Designing a minibinder for a SET domain lysine methyltransferase

The target is a SET domain-containing protein-lysine N-methyltransferase from Acidobacteriota.

Target sequence: MALVVRPSPIHSVGVYATAPIRKGTRVVEYTGERITLEEADRRYDGVSRTYLYGLDDGKTVIDGDGMGAYLNHSCDPNCEVDEIKGRVWLFAIREIAAGEELVWDYNLYDDDEPAPCHCGSRKCRGTMYSREWMAKMRRQEARRKKQKSAASRKRKTTRKTKTTRPAAALNSAVSKPGHAPFRITA

Starting binder sequence: QTLAFSNYNMKELRKFLDKMQEEFGLEDDSDLTQEQWKEYIEKNGYVVEEKDGDTLYFDFTKKQ

Here is the predicted structure of the unmutated complex.
Amino acid sequence: MALVVRPSPIHSVGVYATAPIRKGTRVVEYTGERITLEEADRRYDGVSRTYLYGLDDGKTVIDGDGMGAYLNHSCDPNCEVDEIKGRVWLFAIREIAAGEELVWDYNLYDDDEPAPCHCGSRKCRGTMYSREWMAKMRRQEARRKKQKSAASRKRKTTRKTKTTRPAAALNSAVSKPGHAPFRITA
Amino acid sequence: QTLAFSNYNMKELRKFLDKMQEEFGLEDDSDLTQEQWKEYIEKNGYVVEEKDGDTLYFDFTKKQ
């Protein structure tokens, strides 16, 4: 079972198949130390390269320590993550050829830091953020513009909902919209 | 020829990538070409081994 780490045209380095992988294969676990969101913030404060995955409980983050953490994002993925009893696995969702990079859709959410996508896919949405999150942000921006034209009011609660993290808090990978924090690029 | 890493020690790989990004002044090392990767590896004295004809393997923890 051969996966290899190589320089990637998507980002930094990536994980590549050295032999064909059948659809449905469990290819690698996203392994790492389980830490709190607060600890992840501390570890990655001011760090541009992050390897974090947020679990479904919304409280636990995996600080990546294995090959799984090096899979890059694509808007047209060949892998998908699944959390099974607190463990995160990457599965092939189609046949993967030898020499092909393994990629999954991060579907980033809950952040307003830029996350441009350079996956090169015809289906590229230009961002690693999910479509649902982008739609939510457009609605929130429209509300803000209406509120600014109506009156100046203190909106401390609105700001906290919009932006709750220091730079490191949301430096983790996310499997689907509405789930735990995810990885970002600087 | 294709470049590949022969060592997957994640803590050491993170350090290597961070150092390289700083030396090139990059926000995103995806801007490096294969030739730039090879030049960096050679300039810094890393040992490179060719195996199976088409792949150059390099261990970022070993220098000459």
């Amino acid at each position: 079972m051969a996966l290899v780490v190589r320089p990637s045209p998507i980002h930094s380095v990536g994980v590549y198949a050295t032999a064909p992988i059948r659809k449905g294969t469990r290819v690698v676990e996203y392994t790492g130390e389980r830490i709190t969101l607060e600890e992840a913030d501390r570890r990655y404060d001011g760090v541009s390269r992050t390897y974090l995955y947020g679990l479904d409980d919304g409280k636990t983050v995996i600080d990546g320590d294995g090959m799984g953490a090096y899979l890059n994002h694509s808007c047209d993925p060949n892998c998908e993550v699944d959390e099974i009893k607190g463990r995160v696995w990457l599965f092939a969702i189609r046949e993967i050829a030898a020499g092909e990079e393994l990629v999954w859709d991060y579907n980033l959410y809950d952040d307003d830091e830029p996350a441009p996508c350079h996956c090169g896919s015809r289906k590229c949405r230009g961002t690693m953020y999910s479509r649902e999150w982008m739609a939510k942000m457009r609605r929130q921006e429209a509300r803000r513009k209406k509120q600014k034209s109506a009156a100046s009011r203190k909106r401390k609660t609105t700001r906290k909902t919009k932006t709750t993290r220091p730079a490191a808090a949301l430096n983790s990978a996310v499997s689907k919209p509405g789930h735990a924090p995810f990885r970002i690029t600087a | 020829q294709t470049l590949a890493f022969s060592n997957y020690n994640m803590k050491e790989l993170r350090k290597f990538l961070d150092k390289m990004q700083e030396e090139f002044g990059l926000e995103d090392d995806s801007d490096l070409t294969q030739e730039q990767w090879k030049e960096y590896i050679e300039k810094n004295g890393y040992v490179v081994e060719e195996k199976d004809g088409d792949t150059l393997y390099f261990d970022f923890t070993k220098k000459q």

Every structure here, and every gain, loss or tie in binding, is a computed estimate rather than a measurement.

1. Can the Asn9Ser + Met10Pro + Asp29Pro candidate out-bind the starting design? Result: No, it is predicted to fall short. In the starting binder, Met10 in the first helix packs against target Asp65, Gly66 and Tyr70. Loop residue Asp29 hydrogen-bonds to target Ser12 and forms a salt bridge with Arg49, while Asn9 has no steady contact. The candidate has no reliable pose, and no single mutation can be blamed.

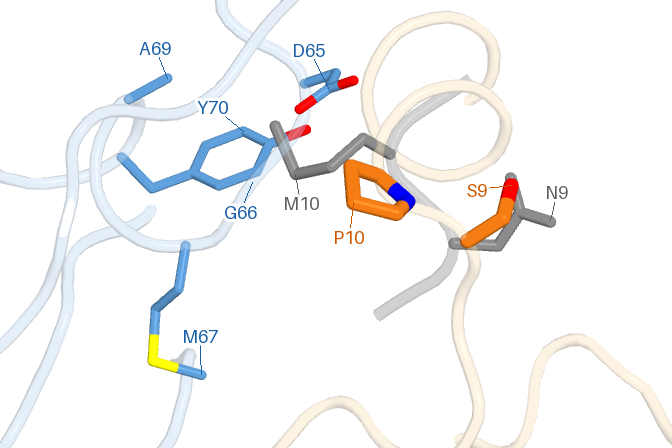
Met10Pro and Asn9Ser near target Asp65, Gly66 and Tyr70, with old side chains gray, new ones orange and target residues blue. Here and below, any dashes link polar atoms that lie close in one sampled model; the discussion ignores those that don't recur across predictions.

2. Does Ser30Ala make a better or a worse binder? Result: Neither; predicted binding stays comparable. Loop residue Ser30 rests against target His11. Alanine gives up that contact, and neighbouring Asp29 loses its hydrogen bond to target Ser12, so both appear dispensable here. The starting design stays.

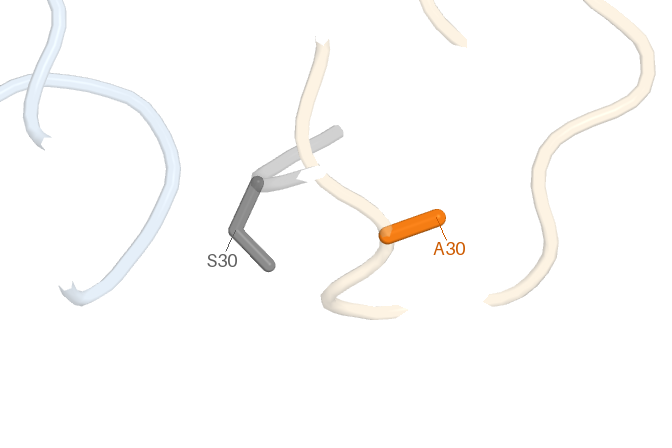
Ser30Ala, with the old binder laid onto the new pose and no target residue close enough to draw.

3. Is the effect of Phe5Tyr + Tyr8Lys + Asp18Glu on predicted affinity positive, negative or null? Result: Negative. Phe5, in the binder's first strand, pairs backbone to backbone with target Val5 and packs against Val5, Arg6, Pro7 and Val13. Loop residue Tyr8 touches target Val5 and Met67, and helical Asp18 forms a salt bridge with target Arg49. Adding polarity beside greasy target residues may be costly, but the candidate's placement is too uncertain to tell.

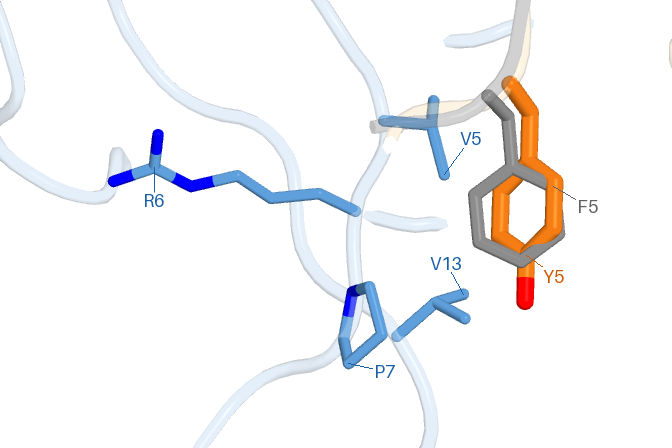
Phe5Tyr beside target Val5, Arg6, Pro7 and Val13.

4. How does Phe5Ala affect the computed favourability of binding? Result: It goes down. This lone mutation leaves the binder without a dependable pose. Alanine can still make backbone hydrogen bonds, so the likely loss is the ring's packing over target Val5, Pro7 and Val13, on which the starting pose seems to rely.

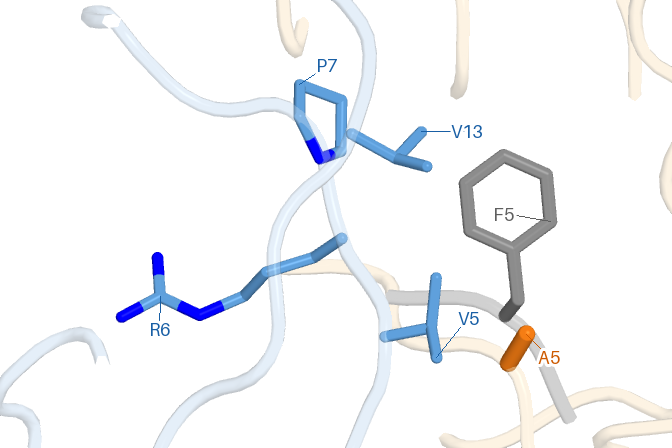
Phe5Ala with target Val5, Arg6, Pro7 and Val13.

5. Should Phe5Ile + Met10Tyr + Gln21His be avoided? Result: Yes, predicted binding drops. Branched isoleucine replaces the Phe5 ring, a rigid aromatic replaces flexible Met10 beside target Tyr70, and histidine replaces the helical glutamine that hydrogen-bonds to target Arg49. No clear complex emerges, so the three effects remain entangled.

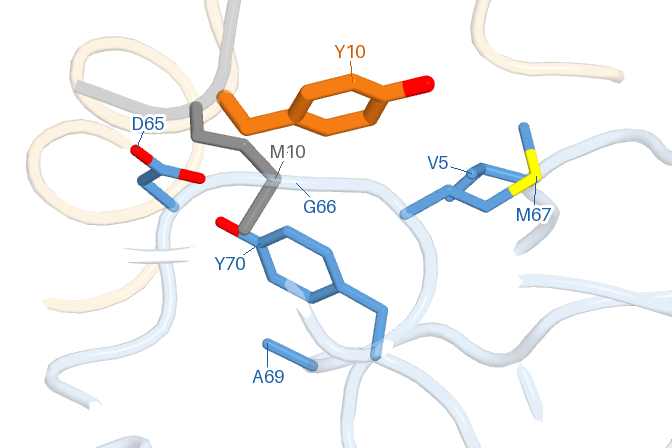
Met10Tyr near target Asp65, Gly66, Met67 and Tyr70.

6. In the model, does Trp37Tyr tighten or loosen the complex? Result: Neither; predicted binding is about the same. Trp37, in the binder's second helix, packs against target Pro7 and Val13. Tyrosine keeps Pro7, loses Val13 and adds a hydrogen bond to the backbone of target Ser12, plausibly an even trade. The mutation is not kept.

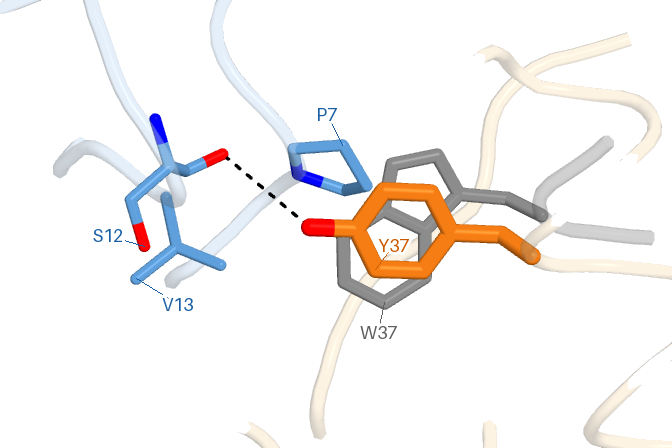
Trp37Tyr beside target Pro7, Ser12 and Val13.

7. Can Leu13Gln + Asp29Glu out-bind the best design so far? Result: No, it falls short in the prediction. Leu13, in the first helix, packs against target Tyr70, a contact that polar glutamine may suit less well. Glutamate keeps the charge of Asp29 but lengthens its reach near target Ser12 and Arg49. With no trustworthy pose, either could be responsible.

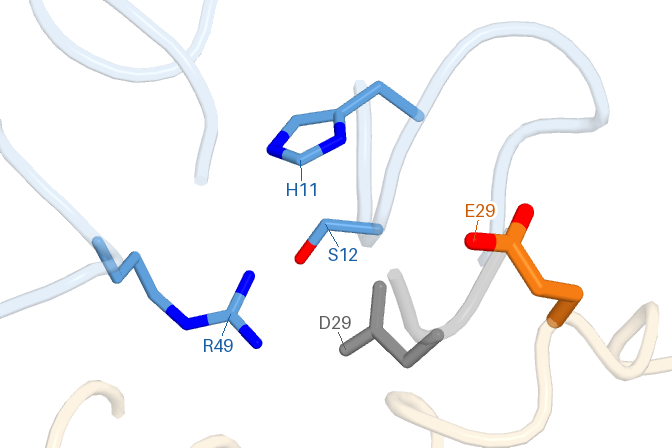
Asp29Glu near target His11, Ser12 and Arg49, with the candidate laid onto the earlier design's pose.

8. Does Leu13Arg + Leu17Phe + Ser30Arg make the binder better or worse? Result: Worse, by prediction. The original helical leucines cover target Tyr70 (Leu13) and target Val13 and Arg49 (Leu17), while Ser30 touches target His11. All three replacements are bulkier and two add positive charge. Crowding or repulsion could explain the loss, though the candidate cannot be placed with confidence.

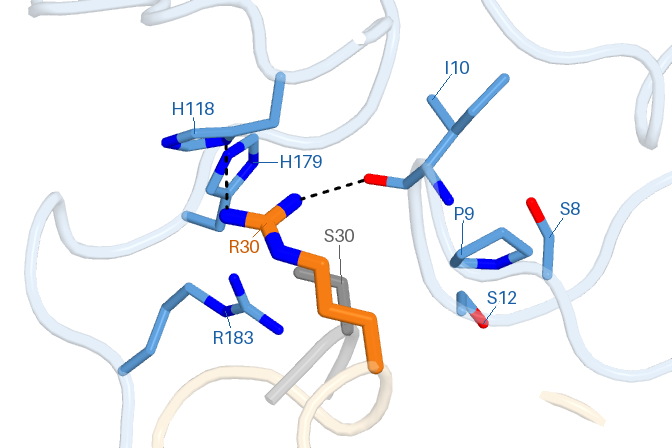
Ser30Arg with target residues including Ser8, Pro9, Ile10 and Ser12.

9. Is the computed effect of Phe5Leu + Leu17Arg positive, negative or null? Result: Negative. Phe5 and Leu17 both pack against target Val13. The candidate removes the ring from one and puts a positive charge on the other, close to target Arg49. Either could hurt, and there is no settled pose to inspect.

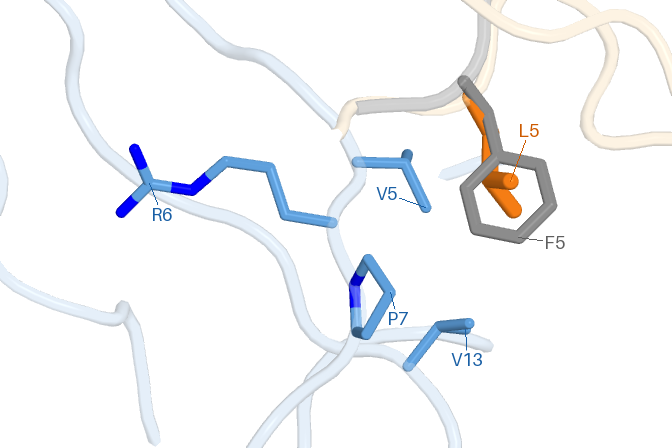
Phe5Leu beside target Val5, Arg6, Pro7 and Val13.

10. What does Leu3Arg + Asp28Asn do to the predicted favourability of binding? Result: It goes down sharply. Leu3, on the first strand, packs against target Pro7, and loop residue Asp28 hydrogen-bonds to target His11. Both mutations make the binder more positive, but no credible pose results, and these modest contacts do not explain so large a drop.

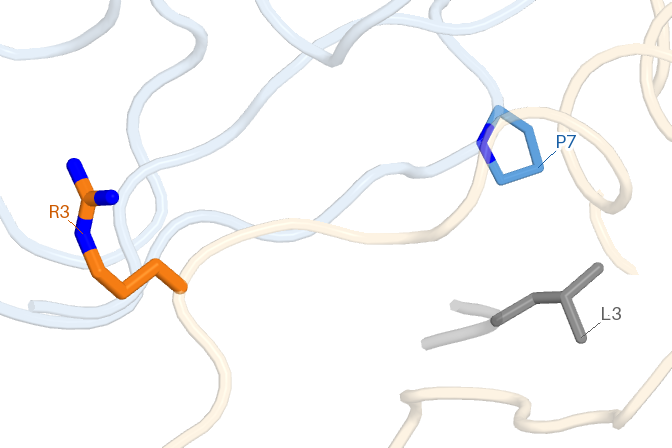
Leu3Arg near target Pro7, with the candidate laid onto the earlier design's pose.

11. Should Arg14Leu + Asp28Ser be avoided? Result: No, it boosts predicted binding. Arg14, in the first helix, hydrogen-bonds to target Tyr44 and the Gly64 backbone, forms a salt bridge with Asp63 and packs against Tyr51. Leucine drops the polar links and packs against target Tyr51 and Arg49, while Ser28 leaves target His11 and only grazes Arg49. The pose shifts. Binder Asp29 lets go of target Ser12, but Asp31 bonds to that residue's backbone, the Tyr8 backbone bonds to target Tyr70, and Tyr57 meets target Val4. Nonpolar packing may be worth more than polar bonds that compete with water, although neither mutation is tested alone. This becomes the best design so far.

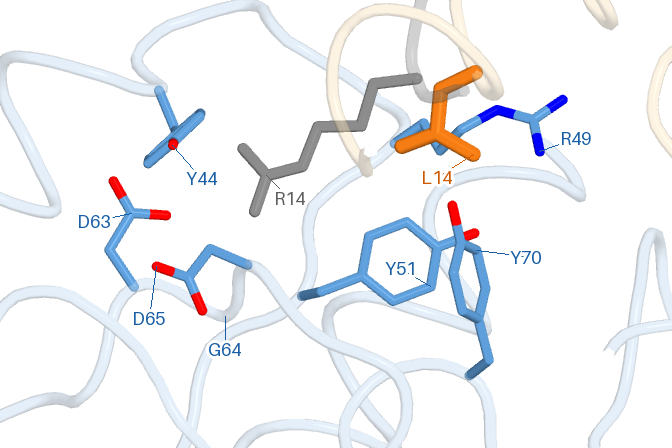
Arg14Leu among target Tyr44, Arg49, Tyr51 and Asp63.

12. Does Met10Pro + Leu14Phe + Trp37Phe tighten or loosen the modelled complex? Result: It loosens it. In the best design so far, Met10 packs against target Tyr51, Asp65, Ala69 and Tyr70, Leu14 against Arg49 and Tyr51, and Trp37 against Pro7. The candidate reshapes all three contact points and docks without confidence, leaving the cause open.

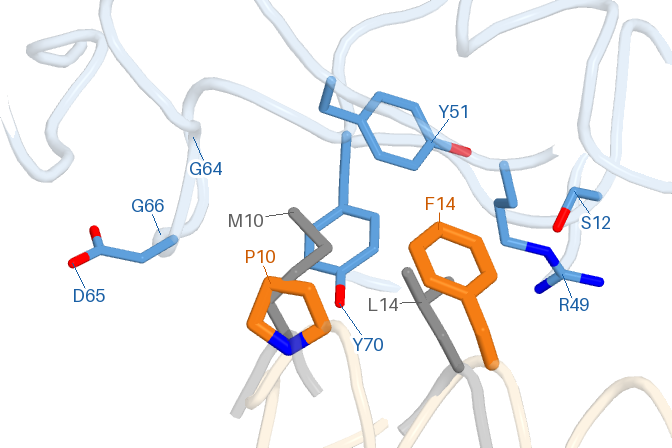
Met10Pro and Leu14Phe near target Arg49, Tyr51, Asp65 and Tyr70.

13. Can Met10Pro + Tyr57Val out-bind the best design so far? Result: No, it is computed to fall short. Proline keeps target Tyr51, Asp65 and Tyr70 and trades Ala69 for Gly64. On the binder's third strand, the smaller Val57 loses tyrosine's contact with target Val4. The pose moves, giving Lys11 a salt bridge with target Asp63 but breaking the bond from Asp31 to target Ser12. The lost Val4 packing may matter, but it is not isolated.

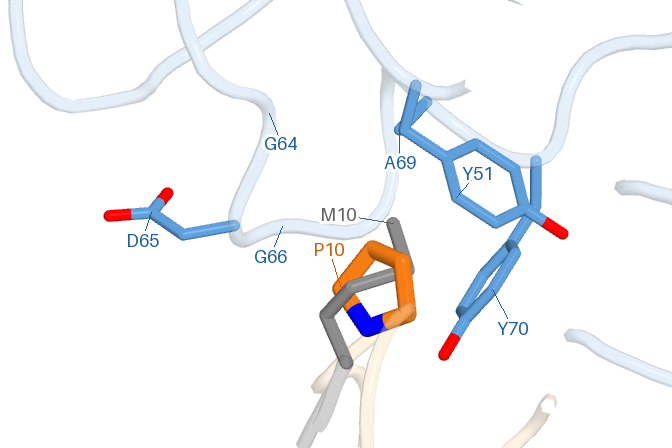
Met10Pro among target Tyr51, Gly64, Asp65 and Tyr70.

14. Does Leu3Tyr + Tyr8Val + Asp29Pro make a better or a worse binder? Result: A far better one, by prediction. Position 3 only brushes target Arg6 and Pro7, before and after. Val8 keeps target Val5 but gives up tyrosine's contacts with Met67 and Tyr70. Pro29 packs against target Ser12, where aspartate no longer has a steady contact, and may stiffen its loop. The binder shifts again: the Met10 backbone now bonds to target Tyr70, Leu32 reaches target Pro7 and Trp37 reaches target Arg6, while Phe5 loses its packing on target Val5, Arg6 and Pro7. The gain may come from this overall reseating, and all three mutations carry forward.

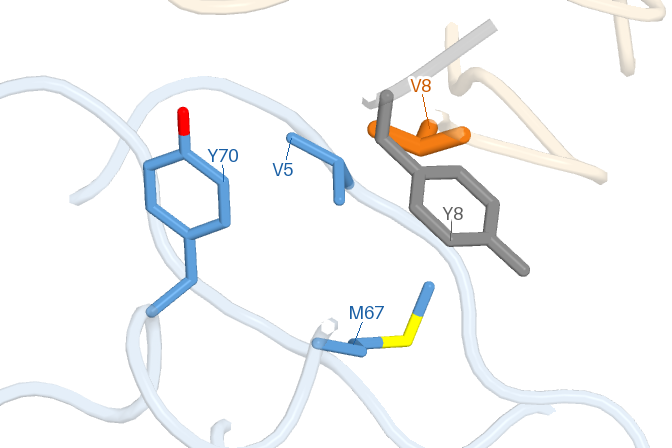
Tyr8Val beside target Val5, Met67 and Tyr70.

15. Is the effect of Met10Pro on predicted affinity positive, negative or null? Result: Positive. Met10 spreads across target Tyr51, Gly64, Asp65, Gly66, Ala69 and Tyr70. Proline packs more compactly against target Gly66, Met67 and Tyr70 and retains the backbone hydrogen bond to Tyr70. Binder Val8 gains target Met67, Lys11 gains Asp65, and the Leu14 backbone also bonds to Tyr70. Proline often suits the start of a helix and may let its neighbours settle closer. Its earlier losses came with other mutations and different starting poses. The mutation is kept.

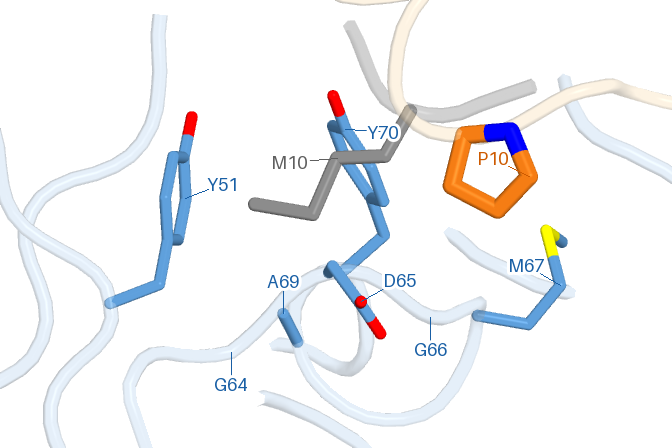
Met10Pro with target Gly66, Met67, Tyr70 and their neighbours.

The best design overall combines Leu3Tyr + Tyr8Val + Met10Pro + Arg14Leu + Asp28Ser + Asp29Pro. It has a confidently modelled interface and is predicted to bind far better than the start.

Final binder sequence: QTYAFSNVNPKELLKFLDKMQEEFGLESPSDLTQEQWKEYIEKNGYVVEEKDGDTLYFDFTKKQ

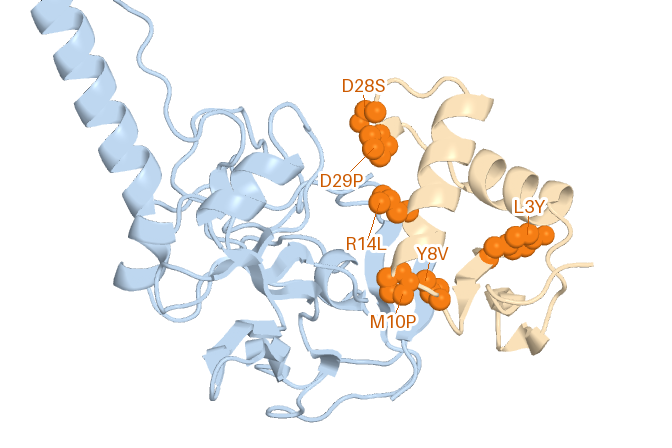
The final complex, with the target pale blue, the binder pale orange and side chains that differ from the start as orange spheres.

What does this target want? The predictions favor a binder strand that pairs with target Val5 through Phe5, plus largely nonpolar packing on two patches. Around target Met67, Tyr70 and Tyr51, they favor compact Val8 and Pro10 with leucines at 13 and 14, and backbone hydrogen bonds to Tyr70. Along target Val4 to Val13, the favored design uses Leu17, Pro29, Leu32 and aromatics at 37 and 57. Binder Asp18 supplies a salt bridge to target Arg49.

The predictions argue against shrinking Phe5 to alanine, at least in the starting pose. Polar or charged replacements at binder positions 3, 8, 13 and 17 also merit caution, though they appear only in losing combinations. Because contacts change as the pose shifts, a mutation from a losing combination can be worth retesting alone.